# Designing an antibody against the PGC-1β RRM domain

One arginine dominates this site. It sits in a loop of the target, the RRM domain of human peroxisome proliferator-activated receptor gamma coactivator 1-beta (PGC-1β), and both chains of the starting antibody Fv gather around it. The structures and the effect of every mutation are computed predictions, not measurements.

Target sequence: RVVYIQNLSSDMSSRELKRRFEVFGEIEECEVLTRNRRGEKYGFITYRCSEHAALSLTKGAALRKRNEPSFQLSY

Starting antibody: VH: QVQLQQSGPRLVRPSQTLSLTCAISGDSITNTYVTWSWIRQSPSRGLEWLGRTYYQSQWNNEYAVSVKSRITVNPDTSRNQFTLQLNSVTPEDTALYYCARYDEGSDAHMLDYWGQGTLVTVSS VL: QSALTQPASVSGSPGQSITISCTGTSSDVVLFAYITWYQQHPDKAPKVLLYYGDERYSGVSSRFSGSKSGNTASLTISGLQAEDQADYHCSSDPPNSEEVFGGGTKLTVL

Structure prediction before any mutation:
């Protein structure tokens, strides 16, 4: 199951995003991408199990740092 | 190199206010990638986070529930320092007090620099 | 009473490996995204060893390693040396929570 994350900080990396979100379960794929509209970042995470993806939607916003905007998580 | 230098009295009487200062060199108190914390340590409770101040669009403060009614942490940008005030102290507030920097930069998430510690005794 | 539980003490002989656990409840899984380990020698402030559970801080020996699984994080010290005798603390500071420290573990090198 794939989870999309919007509103990532400009210095977010795929390695960092994966390290934070693997607390919810094993990650098969994690990518951070830059929108062409002046560097806004988003990403997606593919979990091995759909239950872990659901947990990330419920609790994933708590993984932002204090200097970061609020994550927007969706399927 | 970042250094945190603490100052303040070591003996405080019950019901008075404990006041400590942490002076910062090698970094700015307005650094938006870090927070500035007070932590205390005692044999019975171990390390105990008390509160923090940090700049993120505005000044923000967060305090531990156990002391929230009695604590204030204030930044002072002109002196590049921050203070701890803990009101209405009792002997249970006797501890070794530290200030520390919490680095939340890109690949960081830790208390990377600590003050030297101030042992504060609350006693008649 | 801490949300993170550590054994009060562990011991080992020089050259051995030891492991210190840091355990929470399953309802607080977010705490384990941000586990940080500190070493504290007598009369000194704590010093960071590992962050994000297994990332070594700059200058920390590869003898120190970490792992985490579910609601448990572990610090492993291999090739134990006399100077490793110290207190070890786990902590976590997720943004929507107070910073939490474990109770601390005293390591004795025999």
């Amino acid at each position: 199951r794939v989870v999309y994350i919007q509103n990532l900080s400009s210095d977010m990396s795929s390695r960092e995003l994966k390290r934070r979100f693997e607390v919810f379960g094993e990650i098969e794929e994690c990518e951070v991408l830059t929108r062409n509209r002046r560097g806004e970042k988003y990403g997606f995470i593919t979990y091995r199990c759909s239950e872990h993806a659901a947990l990330s939607l419920t609790k994933g916003a708590a993984l932002r740092k204090r200097n970061e905007p609020s994550f927007q998580l969706s399927y | 190199q970042v250094q945190l230098q603490q100052s303040g009295p070591r003996l405080v009487r019950p019901s008075q206010t404990l006041s400590l200062t942490c002076a910062i060199s090698g970094d700015s108190i307005t650094n938006t990638y870090v927070t500035w914390s007070w932590i205390r340590q005692s044999p019975s409770r171990g390390l105990e986070w008390l509160g923090r101040t940090y700049y993120q669009s505005q000044w923000n403060n967060e305090y531990a529930v156990s002391v929230k009614s009695r604590i204030t942490v204030n930044p002072d940008t002109s002196r590049n320092q921050f203070t701890l005030q803990l009101n209405s102290v009792t002997p249970e507030d006797t501890a070794l007090y530290y200030c520390a920097r919490y680095d939340e930069g890109s690949d960081a998430h830790m208390l990377d620099y600590w003050g030297q510690g101030t042992l504060v005794t609350v006693s008649s | 009473q801490s949300a993170l539980t550590q054994p009060a003490s562990v011991s080992g002989s020089p050259g051995q490996s030891i492991t210190i656990s840091c355990t929470g409840t399953s309802s607080d899984v977010v705490l384990f995204a941000y586990i940080t380990w500190y070493q504290q020698h007598p009369d000194k402030a704590p010093k960071v060893l590992l962050y994000y559970g297994d990332e070594r801080y700059s200058g920390v020996s590869s003898r120190f390693s970490g792992s985490k699984s579910g609601n448990t994080a572990s610090l492993t010290i291999s090739g134990l040396q006399a100077e490793d005798q110290a207190d070890y603390h786990c902590s976590s500071d997720p943004p929507n929570s107070e910073e939490v420290f474990g109770g601390g573990t005293k390591l004795t090198v025999l």

HC and LC mark heavy and light chain residues, and unprefixed residues belong to the target. Numbering runs sequentially along each chain, not by an antibody scheme.

Our arginine is R66. It forms salt bridges with HC E62, HC E104 and LC D93, while its neighbor K65 hydrogen bonds to the CDR-H3 backbone. On the target's helices, V23, F24, A62 and L63 offer CDR-L1 a hydrophobic patch, and R15, E16 and R19 offer CDR-L2 a charged one. We compare each mutant with the parent sequence, meaning the best design so far.

## CDR-H3 and the light chain loops beside it

Variant HC D107E with LC F32M behaves in the model much like the parent sequence, which we keep. HC D107 lies near the like-charged E16, and the longer glutamate only grazes S13, E16, R19 and K65. LC position 32 merely brushes V23 with either side chain.

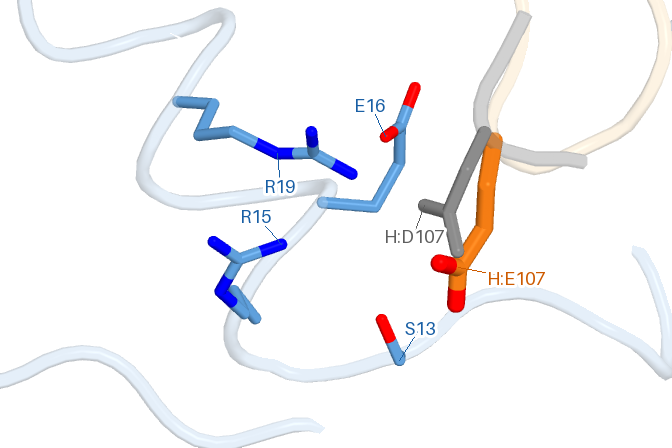
HC D107E near S13, R15, E16 and R19, with the old side chain gray, the new one orange and the target's residues blue. Throughout, dashed lines are the polar contacts of just the one model drawn; the text follows the consensus of the predictions, so the two can differ.

Should HC Y102L, HC E104D, HC H109M and LC P95G be made, predicted recognition deteriorates sharply. In the parent sequence, HC E104 pairs with R66, HC H109 rests against K65, LC P95 meets R64 and K65, and HC Y102 has no steady partner. The mutant cannot be placed reliably, so we can only suspect that the hold on this loop is disturbed.

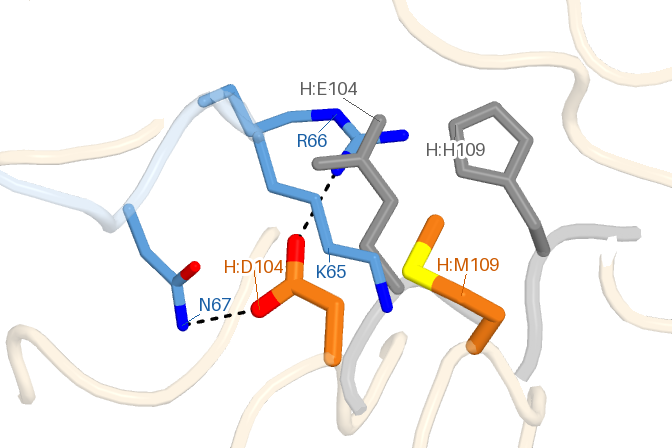
HC E104D and HC H109M beside K65, R66 and N67.

The HC R52T, LC V29W mutant looks like a step backward in the prediction. HC R52 lies against R66 despite their shared charge, and LC V29 fits against V23 and F24. Threonine may be too short or tryptophan too bulky, but there is no dependable arrangement of the mutant complex to tell us.

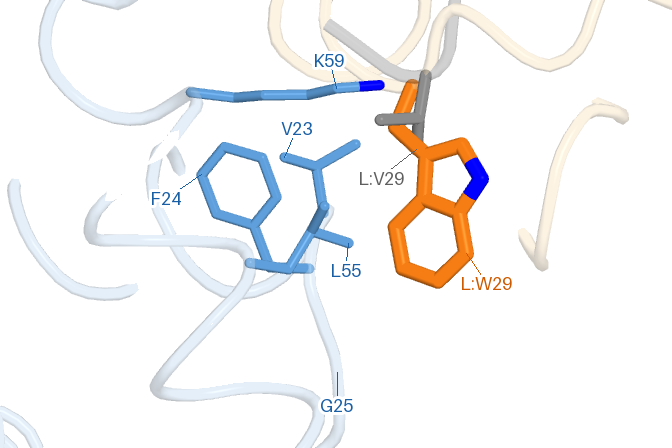
LC V29W among V23, F24, L55 and K59.

Introduce LC P95G and LC N96G and what you get is an improvement in predicted binding. The proline's contacts with R64 and K65 give way to a hydrogen bond between the backbones of LC G95 and A62, while LC position 96 loses a marginal contact with A62. Glycine permits backbone shapes that proline forbids, so CDR-L3 may settle more comfortably. Both mutations enter the parent sequence.

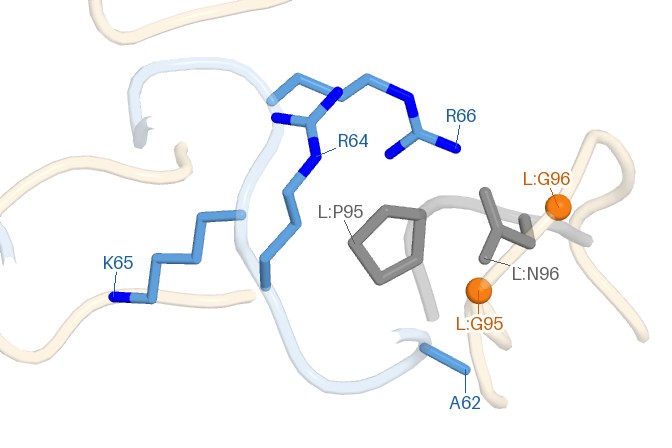
LC P95G and LC N96G beside A62, R64, K65 and R66.

Think of HC H109E with LC S27V as a large downgrade to predicted binding. Beforehand, HC H109 leans on K65 and LC S27 has a backbone hydrogen bond with K59. Afterward, the binding geometry is uncertain. Glutamate beside a lysine sounds attractive, but K65 already has several hydrogen-bonding partners, and burying an acid there may cost more than it returns.

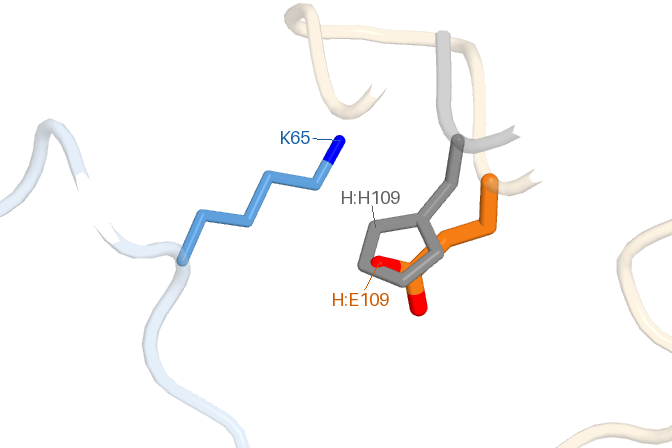
HC H109E next to K65.

Modelling HC T32S, HC D107E and LC S26D suggests essentially unchanged binding, so the parent sequence stands. HC D107 by now forms a salt bridge with R19, and glutamate trades it for one with R15, plausibly an even exchange. The other two positions are peripheral, with HC S32 skimming N67 and LC D26 skimming K59.

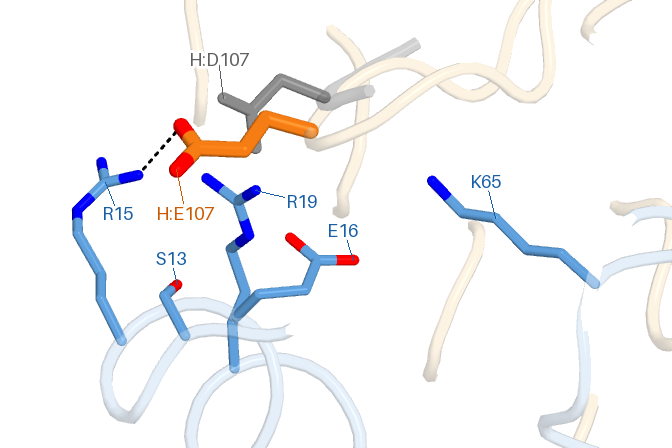
HC D107E with S13, R15, E16, R19 and K65.

## The K65–N67 loop and the hydrophobic patch

The variant carrying HC Q56D, LC S27D and LC F32W behaves as a compromised binder in the model. HC Q56 lies along R66 and N67, which the shorter aspartate hardly reaches. LC position 27 loses its backbone hydrogen bond with K59, and the tryptophan stays at the edge of V23. Contacts gained elsewhere apparently do not compensate. Notice that neither new acid pairs with the basic residue nearby.

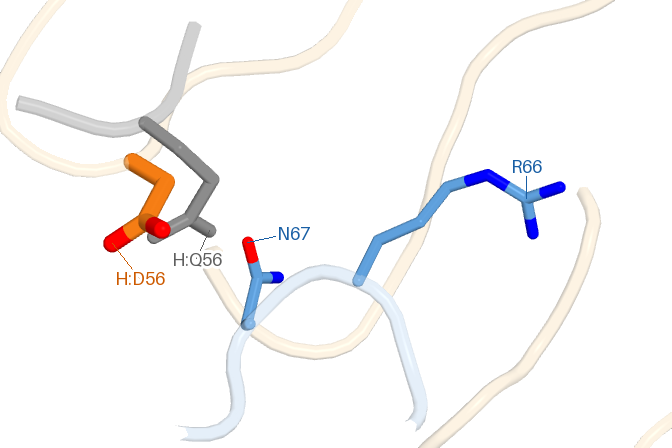
HC Q56D beside R66 and N67.

Should HC E104D, LC E55Y and LC G95Y be made, recognition is expected to deteriorate severely. All three positions have polar contacts at stake: HC E104 with R66, LC E55 with R19, and LC G95 with the backbone of A62. No trustworthy complex emerges, so the shortened acid, the lost charge and the added bulk all remain possible causes.

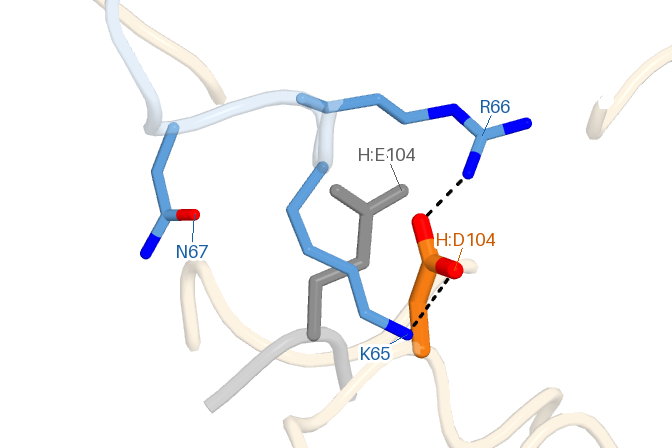
HC E104D beside K65, R66 and N67.

The HC S106P, LC V29I, LC G95A mutant looks like an improvement in the prediction. Isoleucine keeps the contacts with V23 and F24 and may fill that patch better. Alanine exchanges the A62 hydrogen bond for contact with R64, and neighboring LC P94 gains a backbone hydrogen bond with R66. HC position 106 stays only loosely near D11 and K65, though proline may stiffen CDR-H3. All three carry forward, their individual shares unknown.

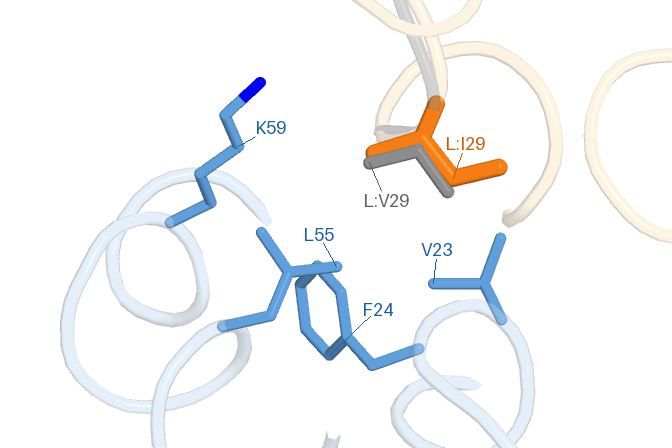
LC V29I among V23, F24, L55 and K59.

Introduce HC R52Y, HC Q56T, HC A108V and LC I29R and you get a decline in predicted binding. The tyrosine still meets R66 and the valine keeps the backbone bond with K65, but the threonine lets go of N67. LC R29 hydrogen bonds to the V23 backbone while losing F24, which suggests that a charged side chain suits this hydrophobic patch poorly.

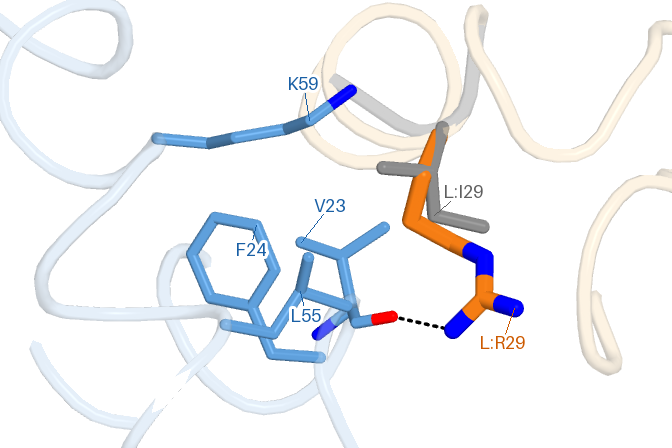
LC I29R among V23, F24, L55 and K59.

Think of HC R52L, LC S27Y and LC S97F as a major downgrade to modelled binding. Leucine scarcely reaches R66, LC position 97 gives up a backbone hydrogen bond with that same arginine, and LC P94 loses its own. Neither new aromatic ring finds a steady partner. A looser enclosure of R66 is a plausible cause: arginines can stack their flat ends despite like charge, especially with acids nearby, and leucine cannot imitate this.

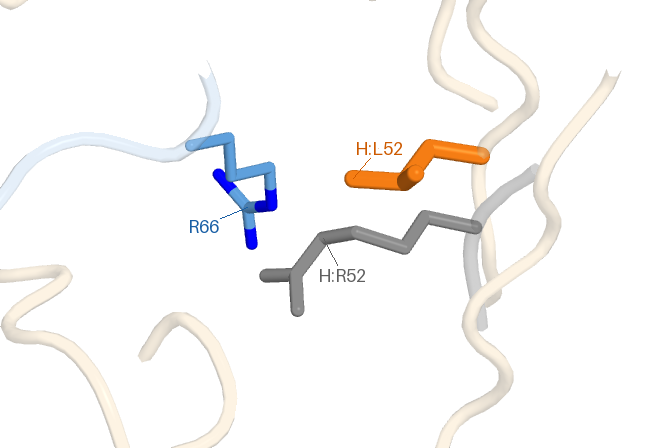
HC R52L next to R66.

## The charged helix face and the acids of CDR-H3

Modelling HC D107E, LC I35L and LC E99M suggests about the same binding, and the parent sequence is retained. The acid at HC position 107 again switches from R19 to R15. Neither LC position has a lasting contact with the target before or after.

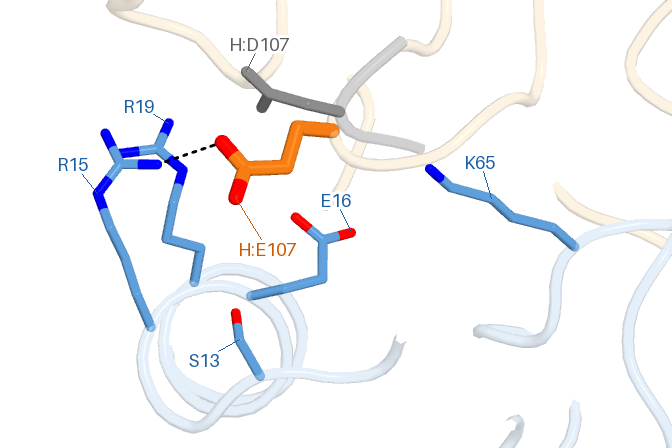
HC D107E near S13, R15, E16, R19 and K65.

The variant carrying HC Y102L, HC D107E, HC A108K and LC G96D behaves as an improved binder in the model. HC E107 leaves R19 for R15, and this time also hydrogen bonds to S13 and makes a backbone hydrogen bond with E16, whose like charge remains close. LC D96 forms a salt bridge with R64, where glycine only brushed R66. HC K108 preserves the backbone bond with K65, and HC L102 just reaches R66.

Earlier mutants containing HC D107E are neutral, so the gain probably depends on its companions or on the combination. All four join the parent sequence.

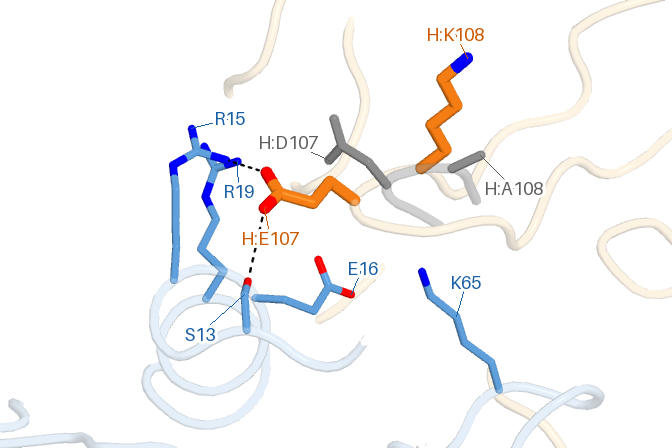
HC D107E and HC A108K with S13, R15, E16, R19 and K65.

Should HC E104D, HC E107D and LC I29V be made, predicted recognition deteriorates. HC D104 pairs with K65 instead of R66, and HC D107 returns to R19, abandoning S13 and R15. Valine still touches V23 and F24. Both acids keep their charge but lose a methylene and change partners, so reach seems to matter here.

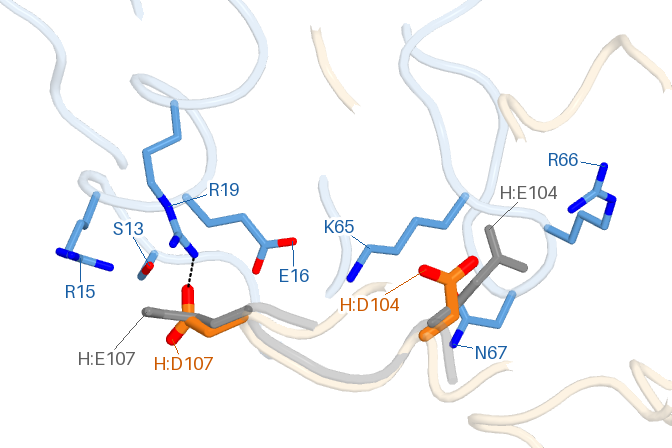
HC E107D and HC E104D with S13, R15, E16, R19, K65 and R66.

## The CDR1 and CDR2 loops

Honestly, the HC Y33K, LC D96Q mutant looks like a wash in the prediction, and it is not adopted. Lysine turns the tyrosine's hydrogen bond with D11 into a salt bridge, while glutamine forfeits the salt bridge with R64. The two effects may cancel, or both may be small.

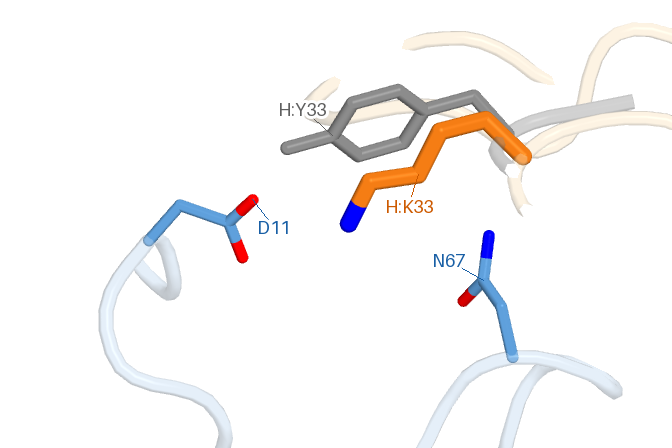
HC Y33K near D11 and N67.

Introduce HC T32N and LC S26D and what you get is no real shift in predicted binding. Old and new side chains alike make only glancing contact, with N67 and K59 respectively, as we might expect at the rim of an interface. The parent sequence stays.

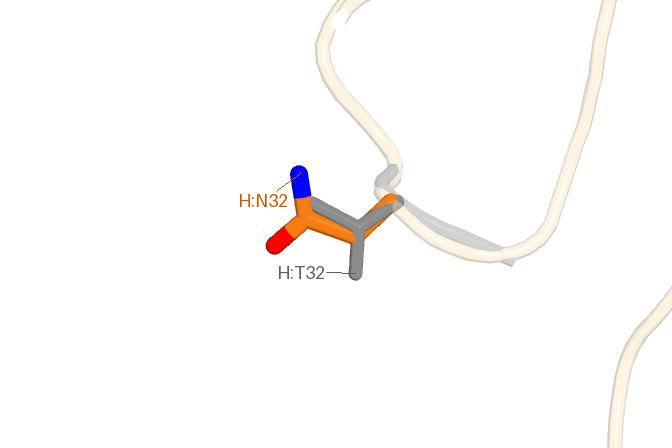
HC T32N, with no target residue close enough to be drawn.

Think of LC S27D with LC Y34D as a steep downgrade to expected binding. LC Y34 lies against R20 and L63 and hydrogen bonds to both, in the case of L63 to its backbone. Aspartate keeps none of this, although its charge complements R20. LC position 27 remains at the fringe of K59, so the missing tyrosine is the likelier cause.

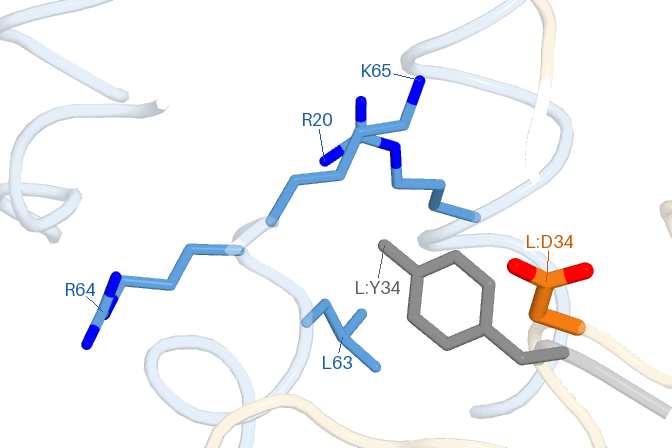
LC Y34D with R20, L63, R64 and K65.

Modelling HC R52Q, LC S27Q and LC Y52H suggests poorer binding to the target. LC Y52 hydrogen bonds to both E16 and K65, whereas the shorter histidine only grazes R19. HC Q52 largely withdraws from R66, and LC position 27 stays marginal to K59. Either loss of contact could account for the decline.

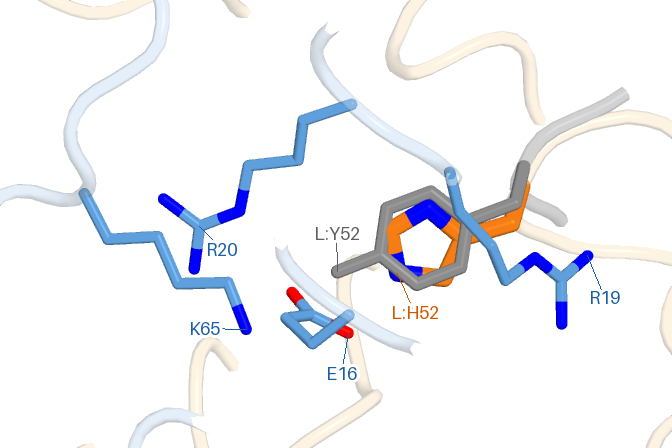
LC Y52H with E16, R19, R20 and K65.

## The whole interface

The best design carries HC Y102L, HC S106P, HC D107E and HC A108K, together with LC V29I, LC P95A and LC N96D. It is predicted to bind far better than the starting antibody, with moderate confidence in the modelled interface.

Final sequence: VH: QVQLQQSGPRLVRPSQTLSLTCAISGDSITNTYVTWSWIRQSPSRGLEWLGRTYYQSQWNNEYAVSVKSRITVNPDTSRNQFTLQLNSVTPEDTALYYCARLDEGPEKHMLDYWGQGTLVTVSS VL: QSALTQPASVSGSPGQSITISCTGTSSDIVLFAYITWYQQHPDKAPKVLLYYGDERYSGVSSRFSGSKSGNTASLTISGLQAEDQADYHCSSDPADSEEVFGGGTKLTVL

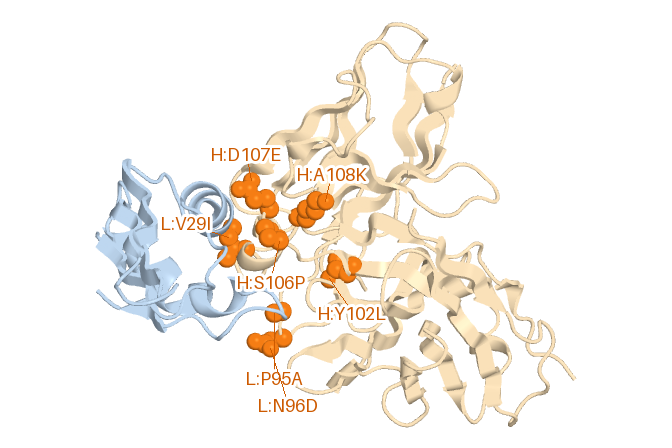
The final complex, with the target pale blue, the binder pale orange and the side chains that differ from the start as orange spheres.

What does this target want? The predictions favor enclosing R66 with acids at HC E62, HC E104 and LC D93, and with the long or flat side chains of HC R52, HC Y54 and HC Q56. K65 takes backbone hydrogen bonds from CDR-H3. On the helices, they favor aliphatic residues at LC I29 and LC V30, and tyrosines at LC Y34 and LC Y52, each spanning two target residues. Glutamates at HC E107 and LC E55 meet the charged face around R15 and R19. LC position 95 does well with a small residue, while the R64 salt bridge from LC D96 appears dispensable, at least alongside HC Y33K.

The predictions disfavor shortening HC E104, replacing either of those LC tyrosines, or putting arginine or tryptophan at LC position 29. Every mutant that alters HC R52, HC Q56, HC H109 or LC S27 also fares worse, although the slight contacts of LC S27 do little to explain its case. These mutations all come in combinations, so each warning is an inference. Overall, the predictions favor side chains with the reach and shape to meet their partners, since a complementary charge nearby is often not enough.